# Fitting a nanobody to a DUF309 protein

A lysine projects from one helix of the target, a DUF309 domain-containing protein from Nitratiruptoraceae. The starting nanobody meets both sides of its character: a tyrosine and a leucine lie against the long side chain, while a glutamate pairs with its charged tip. All structures and binding effects described here are computed predictions rather than measurements, and they may be mistaken.

Target sequence: MKALQEFIDLIKKEQFYEAHEVLEEIWFPRRKSKDVYILVLKGFINASVALELRRLGRVENAKKVWQNYLKYKVLINECKEPFFERTAKFLDSCYDKYLS

Starting nanobody: EVQLVESGGGVVQPGGSLRLSCAASGFTIETYIMYWYRQAAGIERELIASIYKGGSTGYVDSVKGRFTISRDNSENTMYLQMNSLRAEDTGLYYCAAEEDTDIAVDYDGGNLYWGQGTLVTVSS

Structure prediction before any mutation:
Amino acid sequence: MKALQEFIDLIKKEQFYEAHEVLEEIWFPRRKSKDVYILVLKGFINASVALELRRLGRVENAKKVWQNYLKYKVLINECKEPFFERTAKFLDSCYDKYLS
Amino acid sequence: EVQLVESGGGVVQPGGSLRLSCAASGFTIETYIMYWYRQAAGIERELIASIYKGGSTGYVDSVKGRFTISRDNSENTMYLQMNSLRAEDTGLYYCAAEEDTDIAVDYDGGNLYWGQGTLVTVSS
């Protein structure tokens, strides 16, 4: 998915706020969907927001928002989207890097 | 008033099985997102499984293939079937519930309802 590649590229540049906007444009029109695909995108949005909050020094809020990502990440198994698993592994490594 | 009551915990040998129950009152579990968390001594509570209002389920890697989350909407009860139990599965198991919302990010981490937990001990 082109939007997921753009999301990853922005995260690599530490443009976390911009990254969440890319996915929110897809998620928002479909936000009431029961589609697991859309739920996982919500998870990635929360991951990027958590990274931004951490960068801004909002450590407790970052941890709380990261928990929201974790709640949706477990649904990736139902999507059968290899790019979602790759994205989650990348985000996990980014969060660990910035928290440690 | 929303209440969640876990049951089914106990002592089991490695390789054994247990089935946990989470009886809900004050809301209809079909319309909520339901979770199982566990907490080992000295460690933060961790998410292990979820079931969404549409019936989709998710698991963390450490329990995939061994644990199965399910629900019975007519009994307003969620279950966790735990097979091939290991010593590292020992801990206090909590069910949790959350209303699904239309907001992208809840900066306070959401409003989860929690049960009091049921203890699982896997002992050789």

Residues are numbered sequentially along each chain, not by an antibody scheme. Every mutation is in the binder, and each trial is built on and compared with the best design so far, the incumbent.

## CDR2 and CDR3 against the helices

The first trial changes tyrosine 52 to phenylalanine, lysine 53 to arginine and glycine 109 to arginine. In CDR2, Tyr52 rests against target Leu39, Tyr72 and Leu75 and hydrogen-bonds to the backbone of that projecting lysine, Lys71. Binder Lys53 grazes target Lys34, and Gly109 in CDR3 brushes target Lys64, Asn68 and Lys71.

The variant is predicted to bind better and becomes the incumbent. Phe52 keeps the ring's packing partners, binder Ser50 takes over the backbone bond, and neither arginine finds a lasting contact. Binder Tyr107 trades a backbone bond to target Asn61 for packing against Val65. A plain ring may suit the largely nonpolar patch, but this trial cannot separate the three mutations.

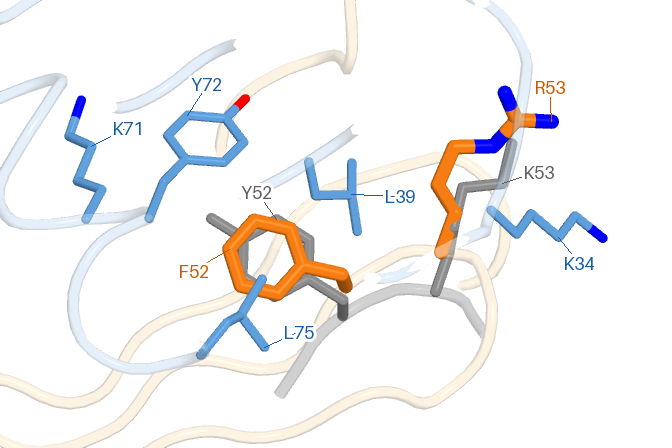
Tyrosine 52 to phenylalanine and lysine 53 to arginine, with old side chains gray, new ones orange, and target Lys34, Leu39, Lys71, Tyr72 and Leu75 blue. Only one of the repeated predictions is pictured each time, with dashes for its possible hydrogen bonds; the discussion ignores those that don't recur across predictions.

Next comes alanine 104 to tryptophan, in CDR3. The alanine sits against target Trp27, and its backbone hydrogen-bonds to target Asn46. Predicted binding is far worse, so alanine stays. The variant cannot be placed reliably on the target, probably because the indole needs more room than this spot offers.

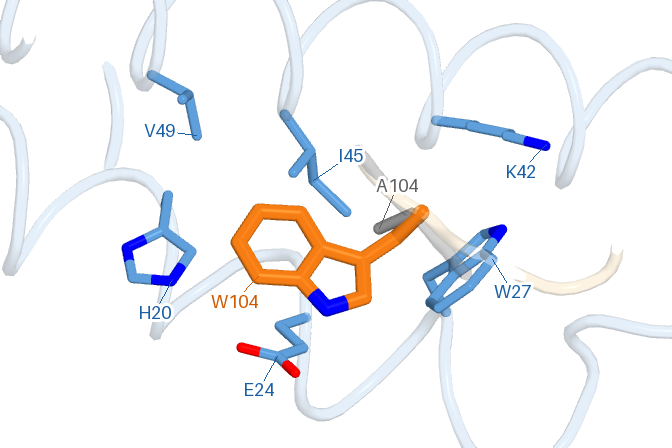
Alanine 104 to tryptophan, among target Glu24, Trp27, Lys42 and Ile45.

Threonine 57 to leucine alters a CDR2 residue that, in the incumbent, only skims target Leu75 and Glu78. This design is predicted to bind worse and is dropped. Leucine adds just a faint touch on target Val74, while binder Ser50 loses its bond to target Lys71. The larger nonpolar group seems to disturb the loop without gaining real packing.

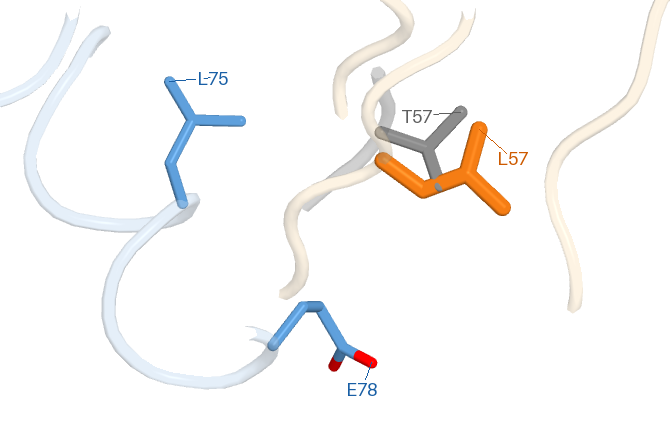
Threonine 57 to leucine, beside target Leu75 and Glu78.

Leucine 112 to tryptophan enlarges a CDR3 side chain that leans on target Lys71. The prediction is for much worse binding, and leucine is kept. No dependable arrangement of the complex emerges, so crowding around the lysine is only a plausible guess.

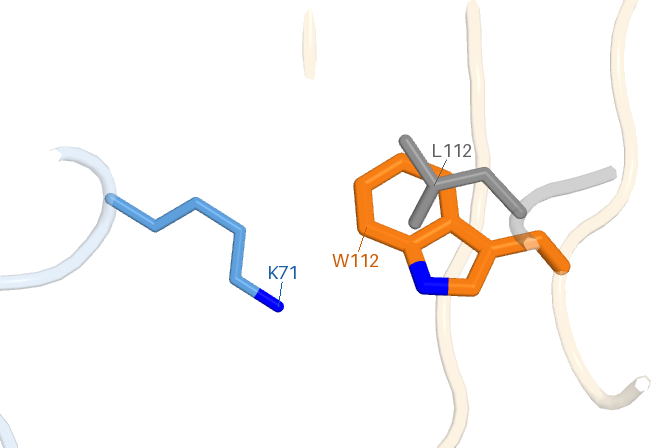
Leucine 112 to tryptophan, next to target Lys71.

Back in CDR2, tyrosine 59 to lysine replaces a ring that hardly reaches target Val74. The lysine version is predicted to bind better and takes over as incumbent. Its backbone hydrogen-bonds to target Asn77, and its amine forms a salt bridge with target Glu78. A flexible cation apparently makes better use of this acidic edge than an underused ring does.

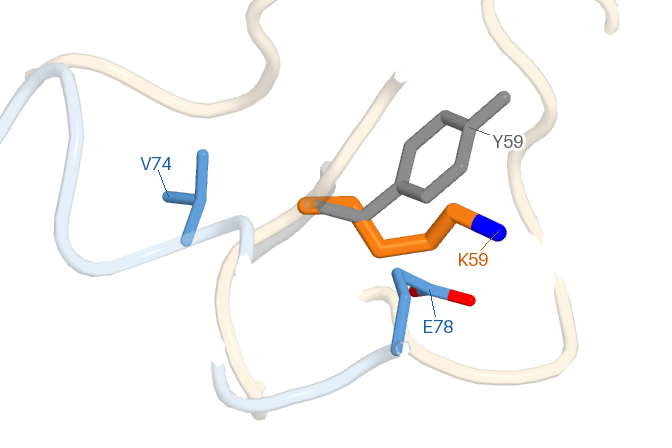
Tyrosine 59 to lysine, with target Val74 and Glu78.

The following trial combines glycine 58 to alanine, lysine 59 to tyrosine and valine 105 to tyrosine. Gly58 lightly touches target Val74, Leu75 and Glu78, Lys59 holds target Asn77 and Glu78, and Val105 in CDR3 nestles among target Asn46, Val49 and Val65. The combination is predicted to bind far worse and is discarded, with no trustworthy pose to inspect. It undoes the previous gain, and a tyrosine may also overfill the valine's niche.

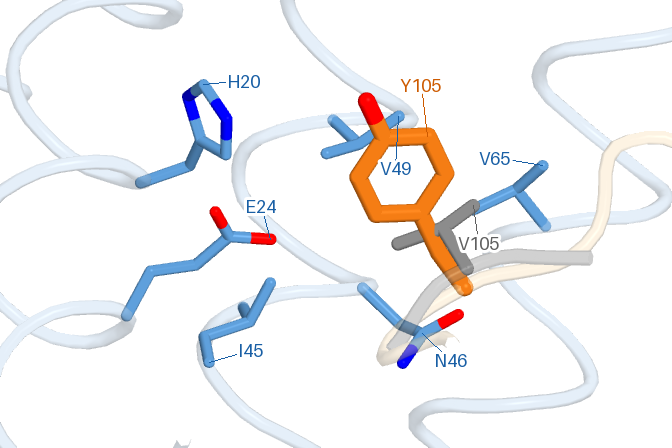
Valine 105 to tyrosine, among target Ile45, Asn46, Val49 and Val65.

Alanine 104 to serine adds a hydroxyl to the residue that meets target Trp27 and Asn46. Predicted binding is about the same, and the incumbent stands. Serine preserves those contacts and adds a hydrogen bond to target Glu24. Polar groups must give up water to pair with each other, which may cancel the benefit.

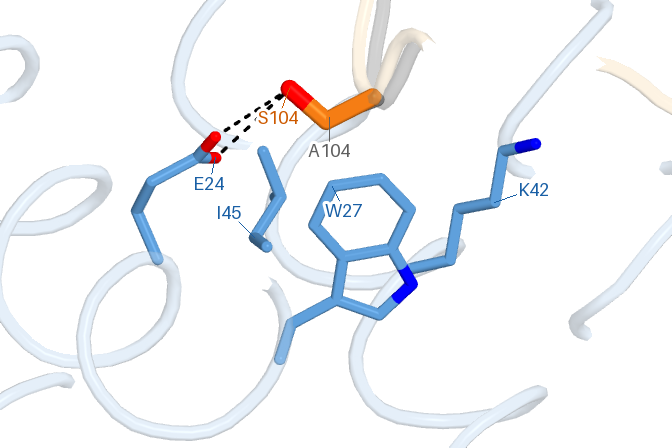
Alanine 104 to serine, with target Glu24, Trp27, Lys42 and Ile45.

## Around target Lys71 and the basic rim

Leucine 112 to tyrosine offers target Lys71 a phenol in place of its aliphatic neighbor. The variant is predicted to bind worse and is set aside. Tyrosine still lies against the lysine, but other CDR3 contacts disappear: binder Thr101 with target Lys42, binder Asp102 with target Lys32, and binder Tyr107 with target Leu53. Together with the tryptophan result, this suggests that a bulky ring here displaces the loop.

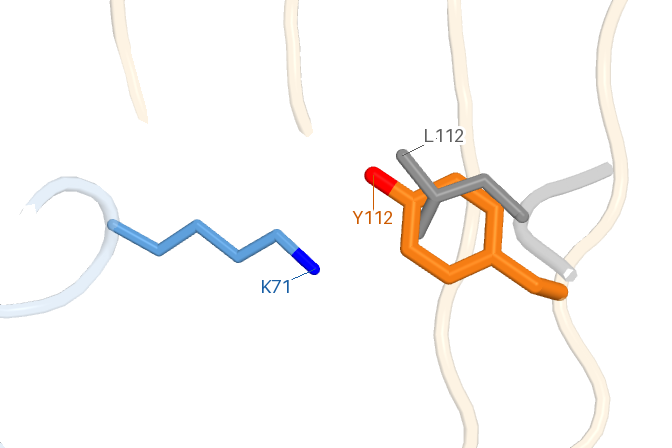
Leucine 112 to tyrosine, beside target Lys71.

Phenylalanine 52 to tyrosine restores the original hydroxyl to the ring seated on target Leu39, Tyr72 and Leu75. With this change alone, the design is predicted to bind far worse, so Phe52 remains. The ring leaves target Tyr72, reaches Lys34, Asp35 and Val36, and bonds to the backbone of target Ser33. Other contacts appear, but binder Ser50 loses its hydrogen bond and binder Lys59 loses its partners. The hydroxyl seems to favor a different seating of CDR2, at the cost of more useful interactions.

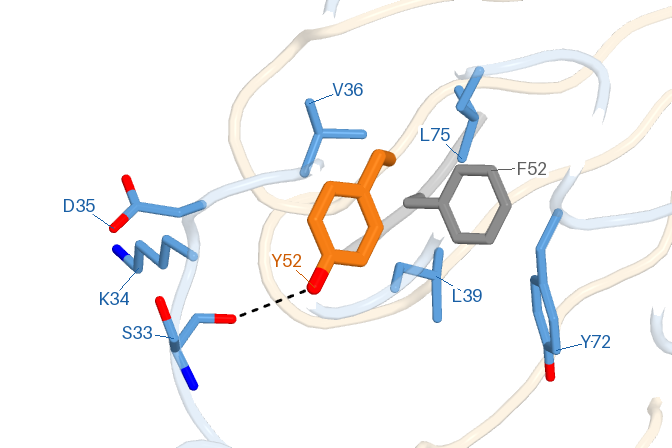
Phenylalanine 52 to tyrosine, with target Ser33 through Val36, Leu39, Tyr72 and Leu75.

Serine 50 to aspartate, aspartate 100 to asparagine and leucine 112 to threonine arrive together. Ser50 bonds to the backbone of target Lys71, Asp100 in CDR3 forms a salt bridge with target Lys42, and Leu112 flanks target Lys71. Binding is expected to be much worse, and none is adopted. The complex has no convincing pose. Aspartate could not donate a hydrogen bond to a backbone carbonyl, but the lost charge at 100 or reduced packing at 112 could matter as much.

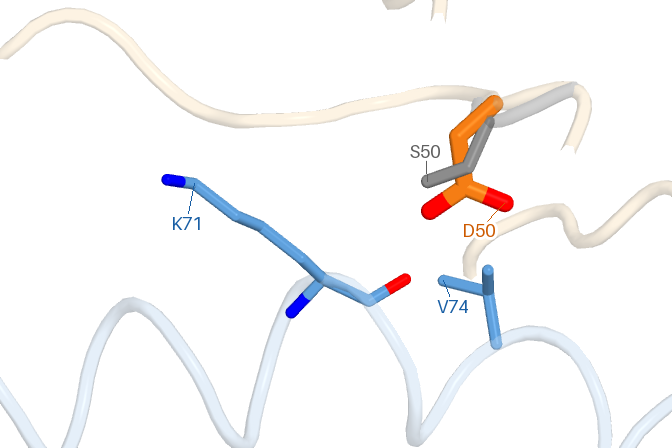
Serine 50 to aspartate near target Lys71 and Val74, with the variant laid onto the earlier design's pose.

Another trial makes glycine 54 to tyrosine, glutamate 98 to glutamine and aspartate 102 to glycine. Gly54 in CDR2 grazes target Lys34; in CDR3, Glu98 forms a salt bridge with target Lys71 and Asp102 rests on target Lys32. This variant is predicted to bind far worse and is not kept. Tyr54 settles against target Lys34, but Gln98 and Gly102 make only glancing contacts, and target Lys42 loses its links to binder Asp100 and Thr101. Removing acids opposite so basic a surface is a likely cause, though no single mutation can be blamed.

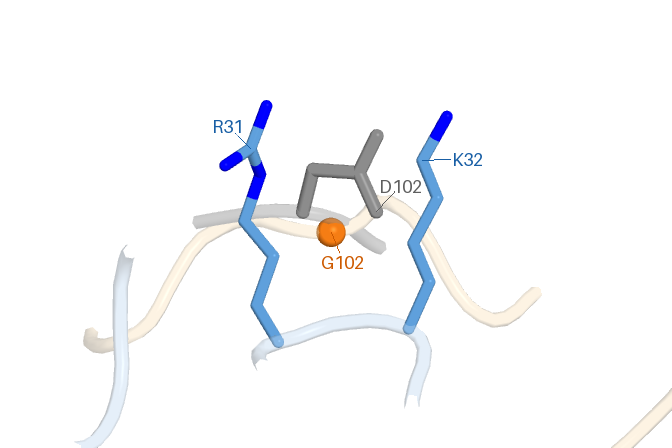
Aspartate 102 to glycine, beside target Arg31 and Lys32.

## CDR3 from target Lys64 to Trp27

Arginine 109 to glycine reverses an earlier mutation, removing a side chain that only brushes target Lys64. The result is predicted to bind better and is the new incumbent. Glycine lightly touches target Lys64, Asn68 and Lys71, while binder Tyr107 regains its backbone bond to target Asn61 and leaves Val65. Glycine may relax the loop or relieve repulsion from the target's lysines. A mutation carried along in a successful group can evidently be a burden.

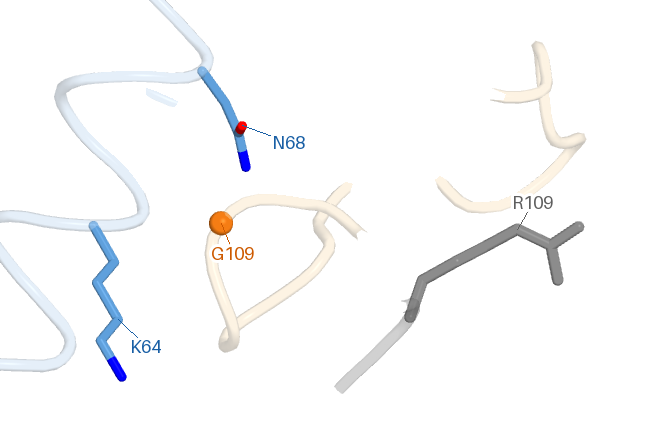
Arginine 109 to glycine near target Lys64 and Asn68, with the old binder laid onto the new pose.

Aspartate 106 to serine removes a charge that sits loosely by target Val65 and Asn68. Predicted binding hardly changes, and aspartate stays. Serine makes the same faint contacts, suggesting that this carboxylate contributes little.

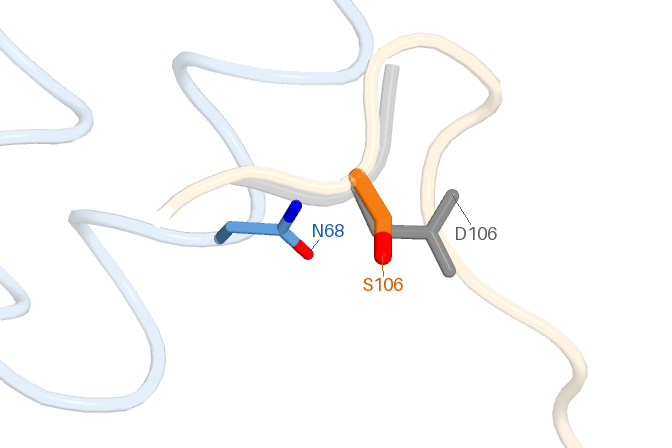
Aspartate 106 to serine, next to target Asn68.

The next set is tyrosine 35 to alanine, glycine 54 to phenylalanine and aspartate 102 to glutamate. Tyr35 in CDR1 presses on target Lys71, Gly54 skims target Lys34, and Asp102 now forms a salt bridge with target Lys32. The prediction is far worse binding, leaving the incumbent in place. Phe54 meets target Lys34, Glu102 pairs with target Arg31 and Lys32, and binder Ile33 reaches target Lys71, but Ala35 has no stable contact. Losing the tyrosine may outweigh those gains, although both designs with a ring at 54 fare poorly too.

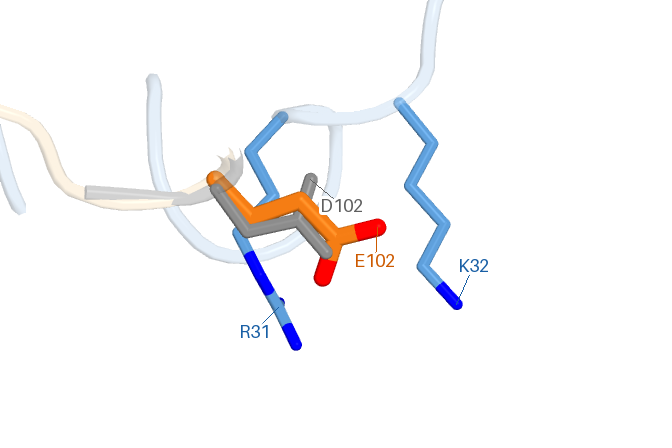
Aspartate 102 to glutamate, with target Arg31 and Lys32.

Alanine 104 to serine is now tried in the current incumbent, where alanine still meets target Trp27 and Asn46. The two are predicted to bind about equally, so alanine is retained. The extra hydrogen bond to target Glu24 forms again, apparently without net benefit.

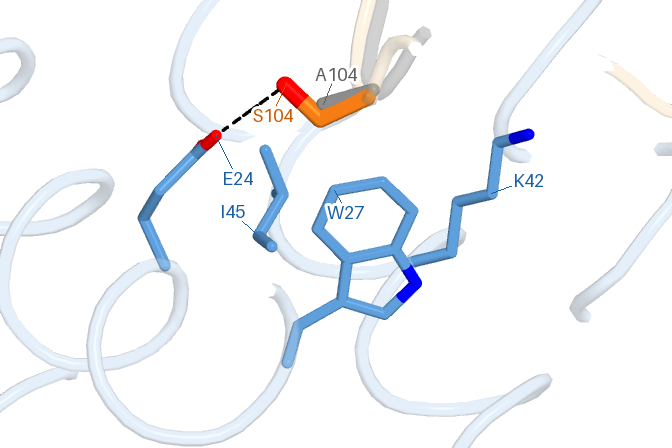
Alanine 104 to serine, among target Glu24, Trp27, Lys42 and Ile45.

Alanine 104 to proline constrains the backbone at the same contact with target Trp27 and Asn46. Predicted binding stays level, and the incumbent is unchanged. Proline fits against target Glu24 and Trp27 and keeps the backbone bond to Asn46. Compactness seems to be what alanine, serine and proline share and tryptophan lacks.

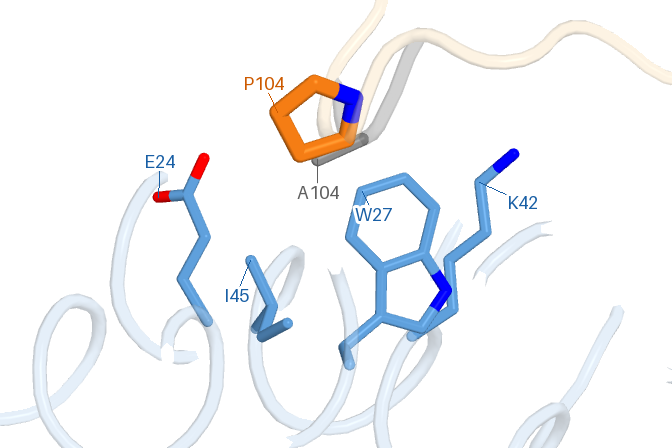
Alanine 104 to proline, with target Glu24, Trp27, Lys42 and Ile45.

Aspartate 102 to tyrosine replaces the acid paired with target Lys32. The variant is predicted to bind about as well and is not carried forward. The ring lies along target Arg31 and Lys32, where packing on their long side chains may make up for the salt bridge.

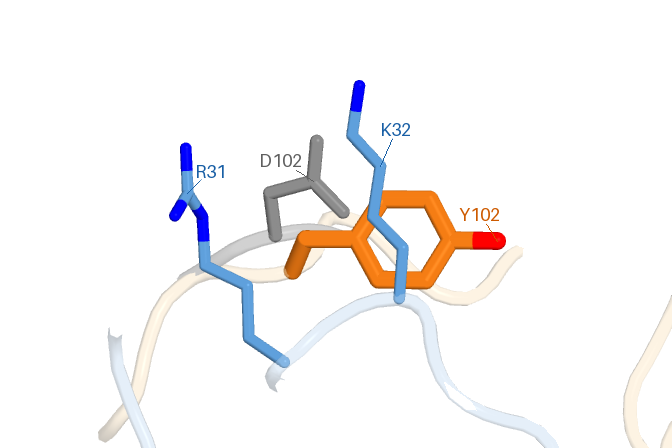
Aspartate 102 to tyrosine, beside target Arg31 and Lys32.

## The patch around target Leu39

Phenylalanine 52 to tyrosine, lysine 59 to tyrosine and aspartate 108 to serine are tested together. Phe52 sits on target Leu39, Tyr72 and Leu75, the Lys59 backbone bonds to target Asn77, and Asp108 in CDR3 grazes target Lys64. The design is predicted to bind far worse and is dropped.

Here Tyr52 stays on its patch and bonds to the backbone of target Lys71 in place of binder Ser50. Binder positions 59 and 61 lose their bonds to target Asn77, binder Val105 loses touch with target Asn46, and Ser108 remains peripheral. Earlier single mutations favor Phe52 and Lys59, so those reversions probably explain the decline.

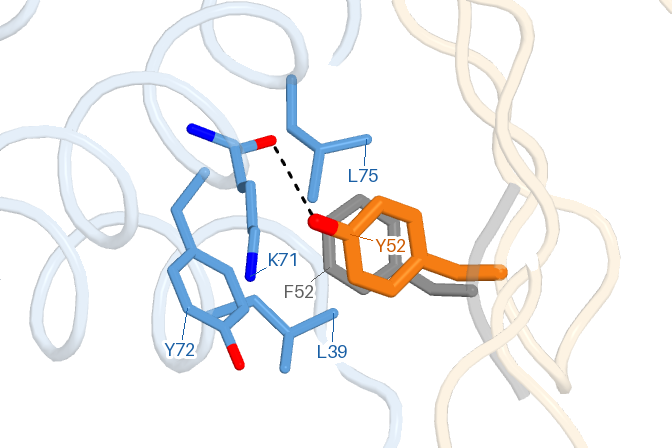
Phenylalanine 52 to tyrosine, with target Leu39, Lys71, Tyr72 and Leu75.

Lysine 59 to tyrosine is also tried with aspartate 100 to isoleucine and aspartate 108 to tyrosine. Lys59 bonds to target Asn77, Asp100 now only brushes target Lys42 and Tyr72, and Asp108 skims target Lys64. Predicted binding is much worse, and the incumbent holds. Tyr59 loses the backbone bond, and Tyr108 finds no lasting partner. Ile100 meets target Leu39, while binder Phe52 abandons target Tyr72 and Leu75 for Val36, and binder Ser50 loses its bond. The isoleucine may compete with Phe52 for the patch, but its effect is not isolated.

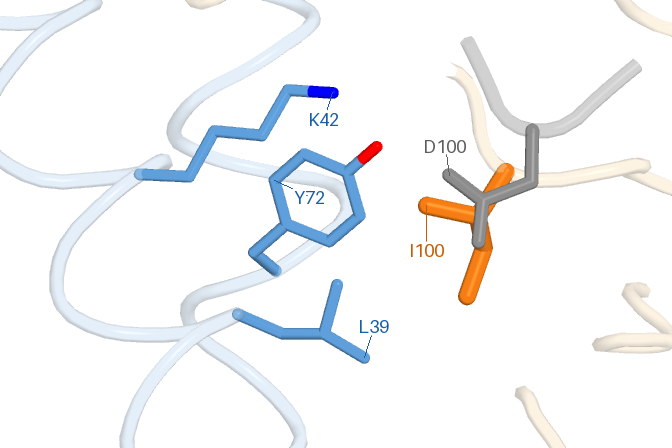
Aspartate 100 to isoleucine, among target Leu39, Lys42 and Tyr72.

## The whole interface

The best design carries tyrosine 52 to phenylalanine, lysine 53 to arginine and tyrosine 59 to lysine. It is predicted to bind far better than the start, and its interface is modelled with confidence. Arg53 is never tested alone, so its contribution is unknown.

Final sequence: EVQLVESGGGVVQPGGSLRLSCAASGFTIETYIMYWYRQAAGIERELIASIFRGGSTGKVDSVKGRFTISRDNSENTMYLQMNSLRAEDTGLYYCAAEEDTDIAVDYDGGNLYWGQGTLVTVSS

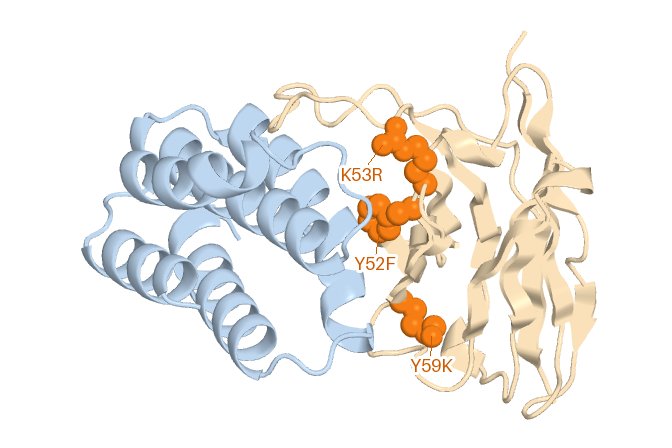
The final complex, with the target pale blue, the binder pale orange and the side chains that differ from the start as orange spheres.

The predictions favor a binder that surrounds target Lys71, with Tyr35, framework Leu47 and Leu112 packing against it, Glu98 meeting its charge and Ser50 bonding to its backbone. Of these, only Leu112 is tested alone. The clearest preferences are phenylalanine at 52, on target Leu39, Tyr72 and Leu75, and lysine at 59, whose backbone bond to target Asn77 persists although its salt bridge does not.

In CDR3, the favored design holds target Lys42 through the backbone of Thr101 and Ile103, sets a compact residue at 104 against target Trp27, and covers target Val49 with Val105 and Tyr107. Glycine is preferred to arginine at 109, while 102 accepts aspartate or tyrosine and 106 accepts aspartate or serine. The predictions argue against tyrosine at 52 or 59, large rings at 104 or 112 and, more tentatively, stripping away several acids that face the target's lysines.